Reading nanobody replacements against a phage tail protein

A lysine stands out on a strand of the target, a phage tail protein from bacteria, at a site otherwise rich in alanine, serine and threonine. The binder is a 126-residue nanobody. All the structures and binding outcomes below come from computation, and none from measurement.

Target sequence: MAAKNETLINGVQLTASAVALYTSPVNGAGTRVVAFTATNSSAGTETYTLHVVPSGGSADSTNVLVKAKSLITNEDDEPVAIINHLIPPGGTISVLASTTLTIAVRASGIEFT

Starting nanobody: QVQLQESGGGLVQAGGSLTLSCAVSGLTSSDALIGWFRQAPGKEREFVAAIEWEDGYTYYTDSVKGRFTISRDNAKNTVFLQMNSLKPEDTAVYYCAAEEPIDYESIEPPEKYDYWGQGTQVTVSS

Predicted structure:
Amino acid sequence: MAAKNETLINGVQLTASAVALYTSPVNGAGTRVVAFTATNSSAGTETYTLHVVPSGGSADSTNVLVKAKSLITNEDDEPVAIINHLIPPGGTISVLASTTLTIAVRASGIEFT
Amino acid sequence: QVQLQESGGGLVQAGGSLTLSCAVSGLTSSDALIGWFRQAPGKEREFVAAIEWEDGYTYYTDSVKGRFTISRDNAKNTVFLQMNSLKPEDTAVYYCAAEEPIDYESIEPPEKYDYWGQGTQVTVSS
């Protein structure tokens, strides 16, 4: 089994719909999330919601890790719920914000093969 | 069946305010999303704002941030869109819509909402 350090999400601003920002390779052995940061650089308080979605699934109430977490202007968050979480092969990190283009996310971790 | 009825549209001067109402009936679960969309002439329906029926979490498109507020009246099964600092670009027919159950990948796309009201015209003059 090989392990490879990867940038999982290379910095992106969120939309108000959950978007799969990272998919663990379907032919791999999963991905361990090492770091995840959400940052609100907008002028007002916003929230983000974070899902780890199984292969073939959709973001819904059964797979939410962070629900509508409030960030004030210039606040960042490193949610413990996803740190060391395993993303199964074909699974996704899917994230949304309360207002489009207000919160940026970045993630890194280890892909196993 | 879920039924939605909009009211509160009208003509307003730029910089003015308007409150839209959406009366909601027939929901079969609390796991529902109520959204506002708008459609200007010659354009596609676009997402404006949405609210989770039970928990009250809200979502907005970036162009209305800080100007529009979506809310729900706990007592009357009504969703409101408070529109402040209106601009001519806000001129459109505004539609209330519902999605049941909530699909968080489908908050913004209009085609995923199962139920729609008839629309109410908002016109912002300069």

Numbering runs sequentially along each chain, without an antibody scheme. That lysine, target Lys67, starts in a salt bridge with Glu52 of the binder's CDR2 loop. The binder's CDR3 lies along the target loops around Ser17 and Ala59. In the binder's framework, Tyr60 makes backbone hydrogen bonds with target Ser98 and Thr100, and Lys65 pairs with target Glu46. Every replacement is in the binder, and each candidate is built from and compared with the running best, initially the starting nanobody.

How does Y104T fare against the target compared with the running best?

Prediction: It fares far worse. Tyr104, in CDR3, rests against target His51, Ala59, Asp60 and Leu96, hydrogen-bonds to Lys67 and pairs its backbone with Ala18. With threonine, the binder cannot be placed reliably. A short, branched side chain probably cannot span the surface that the ring covers.

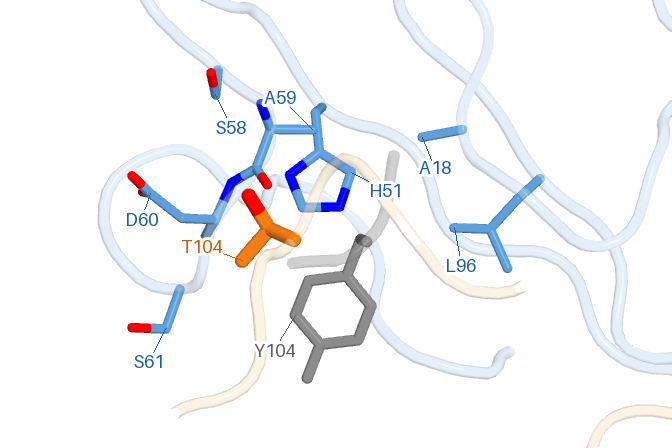
Y104T is laid onto the earlier design's pose near target His51, Asp60 and Leu96, with the old side chain gray, the new one orange and target residues blue. Each close-up shows one of several predicted models, with close polar atoms joined by dashes; some don't hold up in repeat predictions, and the text doesn't count them.

Is the Y59W candidate a poorer binder than the running best?

Prediction: Yes, a far poorer one. Tyr59, in CDR2, lies against target Leu96, while the tryptophan version has no dependable binding geometry. The position stays aromatic, so the larger double ring may simply fit badly.

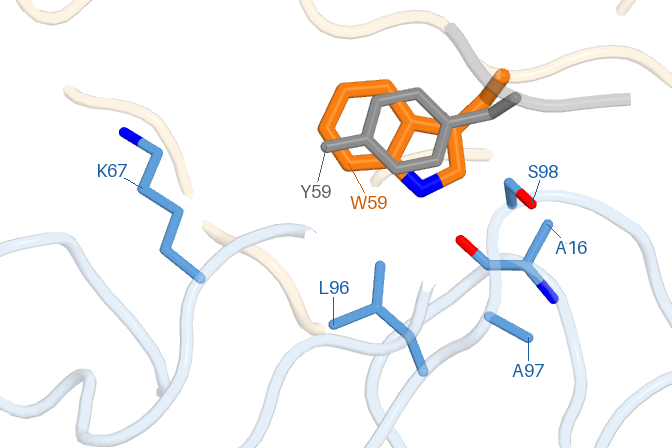
Y59W is shown with target Ala16, Leu96 and Ser98.

Is the candidate with Y104R and P109A going to bind the target worse?

Prediction: Yes, worse. Its placement is uncertain. Arginine has length, but it trades the ring of Tyr104 for a positive charge near target Lys67, a plausible liability. Pro109, also in CDR3, only grazes target Ser17, although its share of the loss cannot be separated.

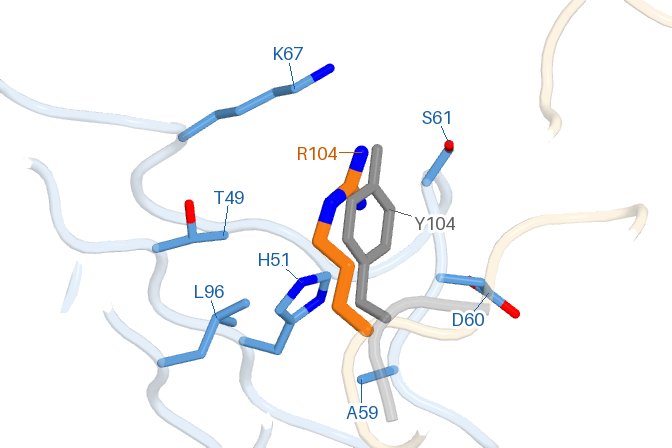
Y104R is shown with target His51, Asp60, Lys67 and Leu96.

Does Y104Q disrupt the binder's association with the target?

Prediction: Yes, association is weakened, and no clear pose emerges. Glutamine can form hydrogen bonds but has no broad face to lay against target His51 and Leu96. Together, the replacements at 104 suggest that polarity cannot stand in for the tyrosine ring.

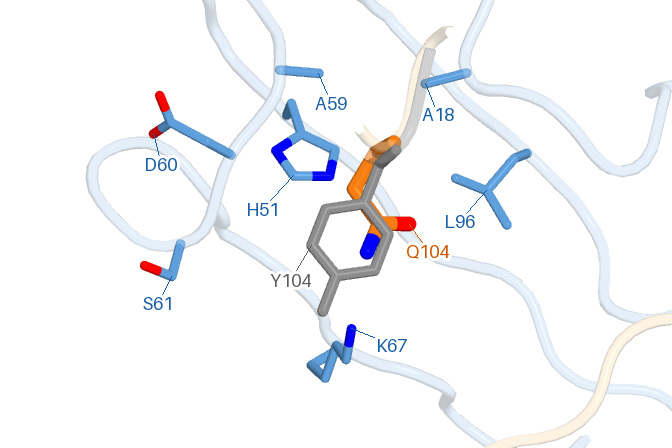
Y104Q is shown with target His51, Lys67 and Leu96.

How does E99K compare with the running best?

Prediction: It fares far better and becomes the running best. Neither glutamate nor lysine at this CDR3 position keeps a lasting contact with the target. Elsewhere, binder Glu108 gains hydrogen bonds to the backbone and side chain of target Ser17. The effect seems indirect: a positive charge might steady a loop crowded with acidic residues.

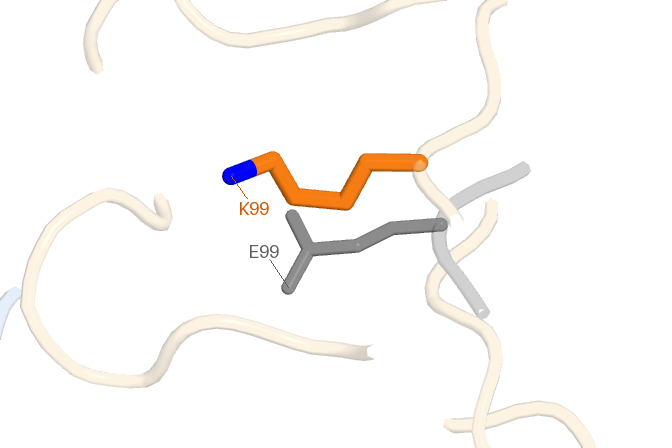
E99K is shown, with no target residue near enough to draw.

Do Y59F, E105Y and I107M together make a poorer binder?

Prediction: Yes, a far poorer one, with no trustworthy pose. In the running best, Tyr59 touches target Ala16 and Leu96, Glu105 hydrogen-bonds to the backbone of target Ala59, and Ile107 sits against target Ala16 and Ser17. Losing a hydroxyl, exchanging a carboxylate for a ring or giving up a branched shape could each matter, and this candidate cannot say which.

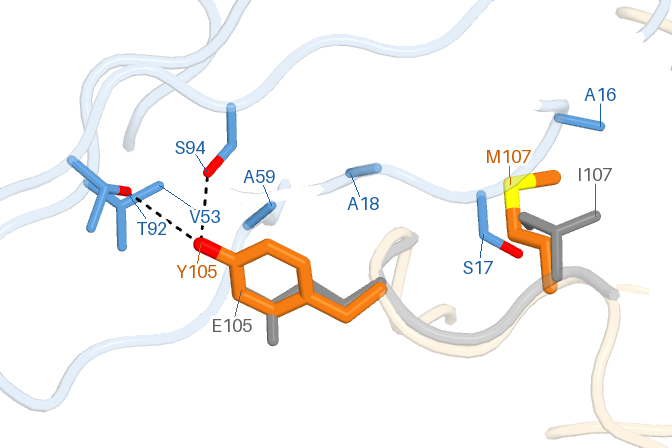
E105Y and I107M are shown with target Ala16, Ser17, Ala18 and Ala59.

Is Y57I going to make the nanobody bind worse?

Prediction: Yes, far worse. Tyr57, in CDR2, covers target Lys67 and Ala68, whereas isoleucine reaches only Ala68. Binder Tyr104 picks up contact with target His51, without rescuing the candidate. A flat ring probably suits the long hydrocarbon stem of the lysine better than a shorter, branched group does.

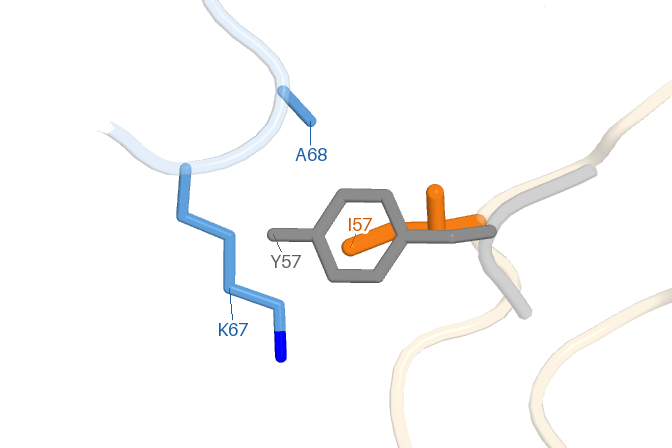
Y57I is shown with target Lys67 and Ala68.

Does D103V disrupt association with the target?

Prediction: No, association is promoted, and D103V joins E99K in the running best. Asp103, in CDR3, has no persistent target contact, while valine brushes target Ser58 and Ala59. Binder Tyr104 gains contact with target His51 and a backbone hydrogen bond with Ala59, and binder Lys65 gains a hydrogen bond to target Thr99. Binder Glu108 meanwhile loses its bond to target Thr15 and its newer bonds to Ser17. Removing a charge may let the loop settle closer to target Ala59.

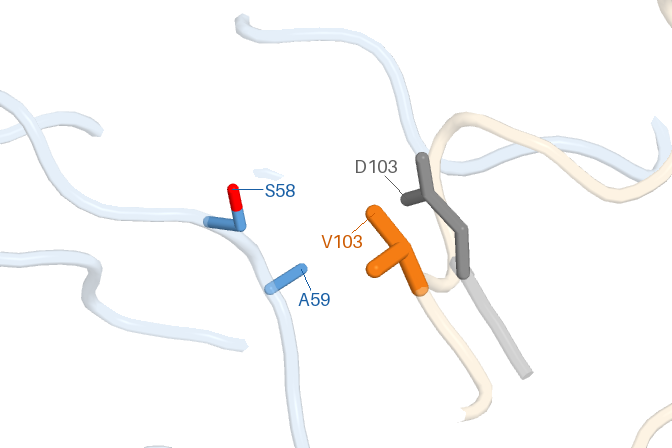
D103V is shown with target Ser58 and Ala59.

How does E105F fare beside the running best?

Prediction: It fares far worse. Glu105 lies against target Ala18, Ser58 and Ala59 and hydrogen-bonds to the Ala59 backbone. Phenylalanine keeps Ala18 and Ser58 but loses Ala59 altogether, and binder Glu108 no longer rests against target Ser17. This spot appears to favor a flexible hydrogen-bond acceptor over a ring, which also fits the earlier candidate containing E105Y.

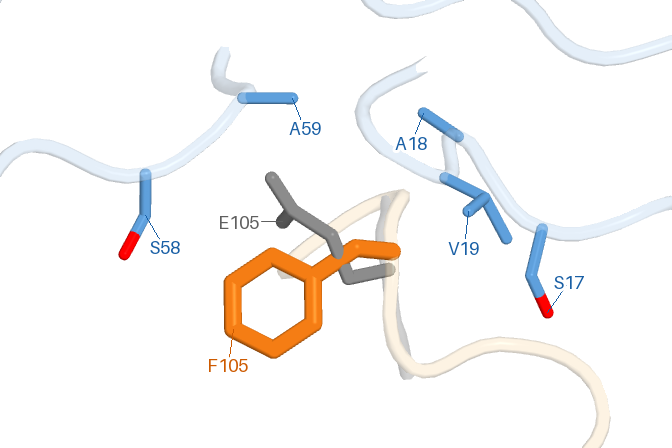
E105F is shown with target Ala18, Ser58 and Ala59.

Is the candidate with E52N and Y59T a poorer binder?

Prediction: Yes, far poorer, and its position on the target is unresolved. Asparagine lacks the charge for Glu52's salt bridge with target Lys67, and threonine offers target Leu96 much less surface than Tyr59 does. Either change, or both, could be responsible.

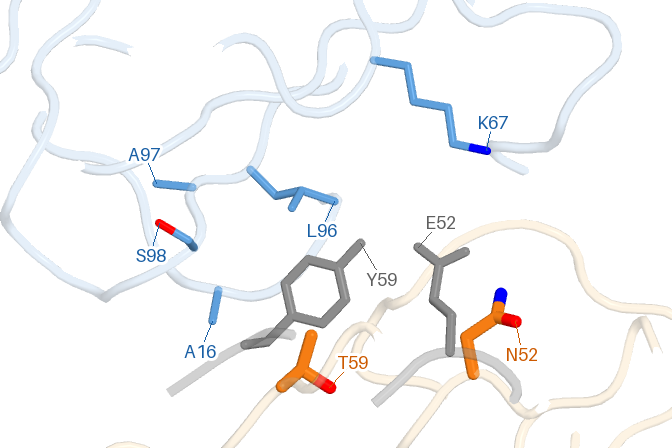
E52N and Y59T are shown with target Lys67 and Leu96.

Are E108D and E111D together going to make binding worse?

Prediction: No, better, and both are carried forward. In CDR3, Glu108 reaches target Ala16, Ser17 and Thr100. The shorter aspartate gives up Ala16 and Thr100, keeps its backbone bond to Ser17 and adds a side-chain bond there. Position 111 stays clear of the target with either residue.

Elsewhere, binder Tyr59 gains contact with target Ala16 and binder Asp62 with target Leu101, while binder Tyr104 loses target His51, Asp60 and its backbone bond with Ala59. A shorter acid may suit Ser17, but the contacts are a mixed trade and neither replacement can be credited alone.

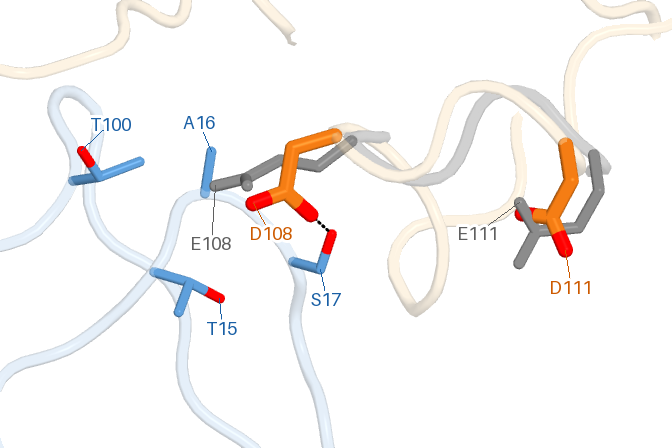
E108D and E111D are shown with target Ala16, Ser17 and Thr100.

Do S106T and P109D disrupt association with the target?

Prediction: Yes, association is weakened. CDR3 position 106 skims target Ser17 as either serine or threonine, and Asp109 loses the proline's faint touch there. Binder Tyr104 gains target Asp60 and binder Ile107 gains target Ser17, but binder Tyr59 loses target Ala16 and binder Asp62 loses target Thr100 and Leu101. Removing the rigid proline might shift how the binder sits, though the two changes are not separated.

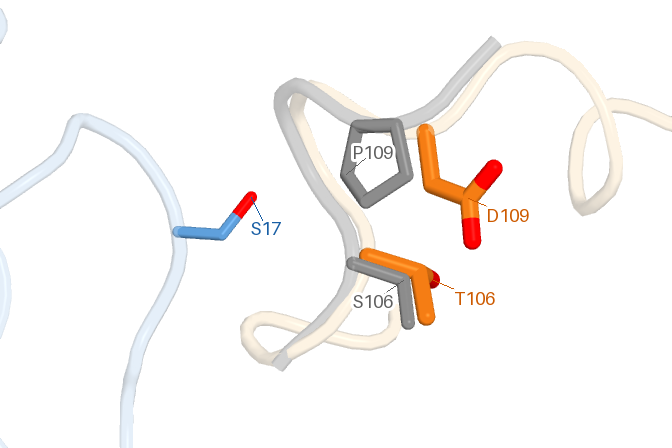
S106T and P109D are shown with target Ser17.

How does the candidate with E54L and I102W compare with the running best?

Prediction: It fares far worse and cannot be positioned with any certainty. Neither Glu54 in CDR2 nor Ile102 in CDR3 holds a regular contact with the target, so direct contacts do not explain the loss.

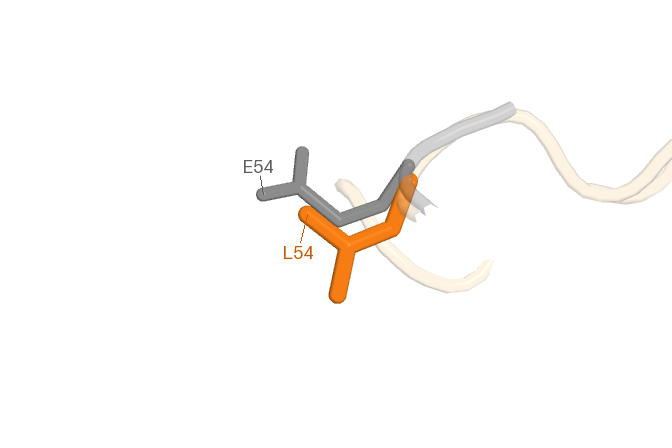
E54L is laid onto the earlier design's pose, with no target residue near enough to draw.

Do E54L, S106T and P109D together make a poorer binder?

Prediction: Yes, a far poorer one. Position 54 stays off the target, and the contacts shift much as they do with S106T and P109D alone, including the losses at binder Tyr59 and Asp62. The steeper decline suggests that E54L has a cost of its own, perhaps from putting a greasy side chain in place of a charge.

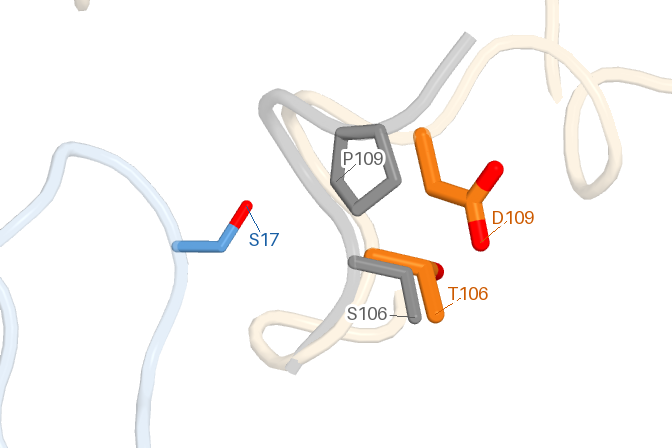
S106T and P109D are shown with target Ser17.

Is I102W by itself going to make binding worse?

Prediction: Yes, far worse, with no well-defined pose. Ile102 has no consistent target contact to lose, so the bulky tryptophan may instead disturb the shape of CDR3 in this sequence.

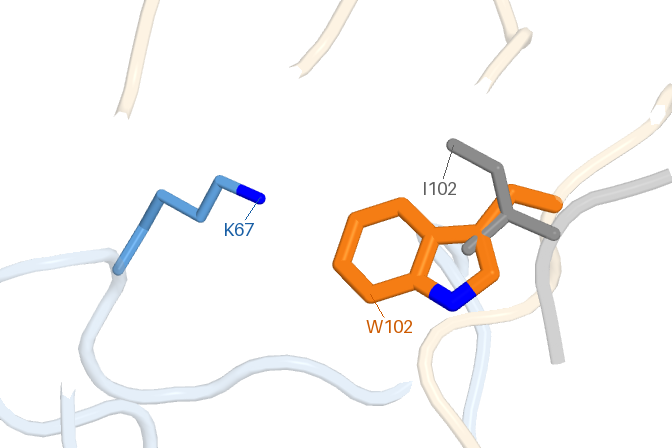
I102W is shown with target Lys67.

Do I102W, S106T and P109D together disrupt association with the target?

Prediction: No, association is promoted, and all three enter the running best. Trp102 makes no stable target contact, while Thr106 and Asp109 only graze target Ser17. Binder Tyr59 moves from target Ala16 to Ser98, binder Val103 settles against target Ser58, and binder Tyr104 regains target His51. Since I102W and the other pair each do poorly apart, their effects depend on one another, possibly through a loop shape that accommodates the tryptophan.

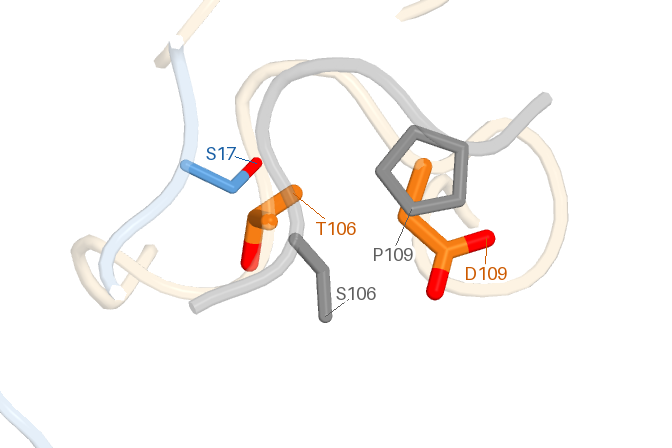
S106T and P109D are shown with target Ser17.

This last candidate is the overall best, carrying E99K, I102W, D103V, S106T, E108D, P109D and E111D, all in CDR3. It is predicted to bind far better than the starting nanobody, with a confidently modelled interface.

Final nanobody: QVQLQESGGGLVQAGGSLTLSCAVSGLTSSDALIGWFRQAPGKEREFVAAIEWEDGYTYYTDSVKGRFTISRDNAKNTVFLQMNSLKPEDTAVYYCAAKEPWVYETIDDPDKYDYWGQGTQVTVSS

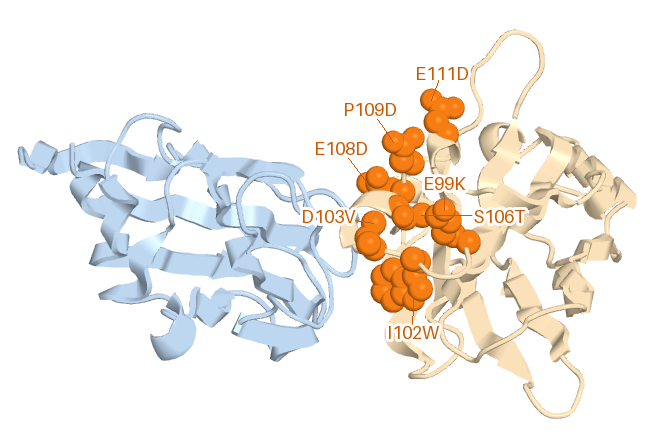
The final complex shows the target in pale blue and the binder in pale orange, with side chains that differ from the start as orange spheres.

For this target, the predictions favor tyrosines at binder positions 104, 57 and 59: one spanning target His51, Leu96 and Lys67, one covering Lys67 and Ala68, and one against Leu96. They favor glutamate at 105 for the target Ala59 backbone and a small nonpolar residue at 103 beside target Ser58. Binder Glu52 at target Lys67, and binder Ile107 and Asp108 at target Ala16 and Ser17, also carry the modelled interface, though none is varied alone. The same goes for the untested framework contacts of binder Tyr60, Asp62 and Lys65.

Away from the target, the predictions favor lysine at binder position 99, and tryptophan at 102 only in company with Thr106 and Asp109. They argue against replacing the three interface tyrosines, putting a ring at 105 or placing leucine at 54.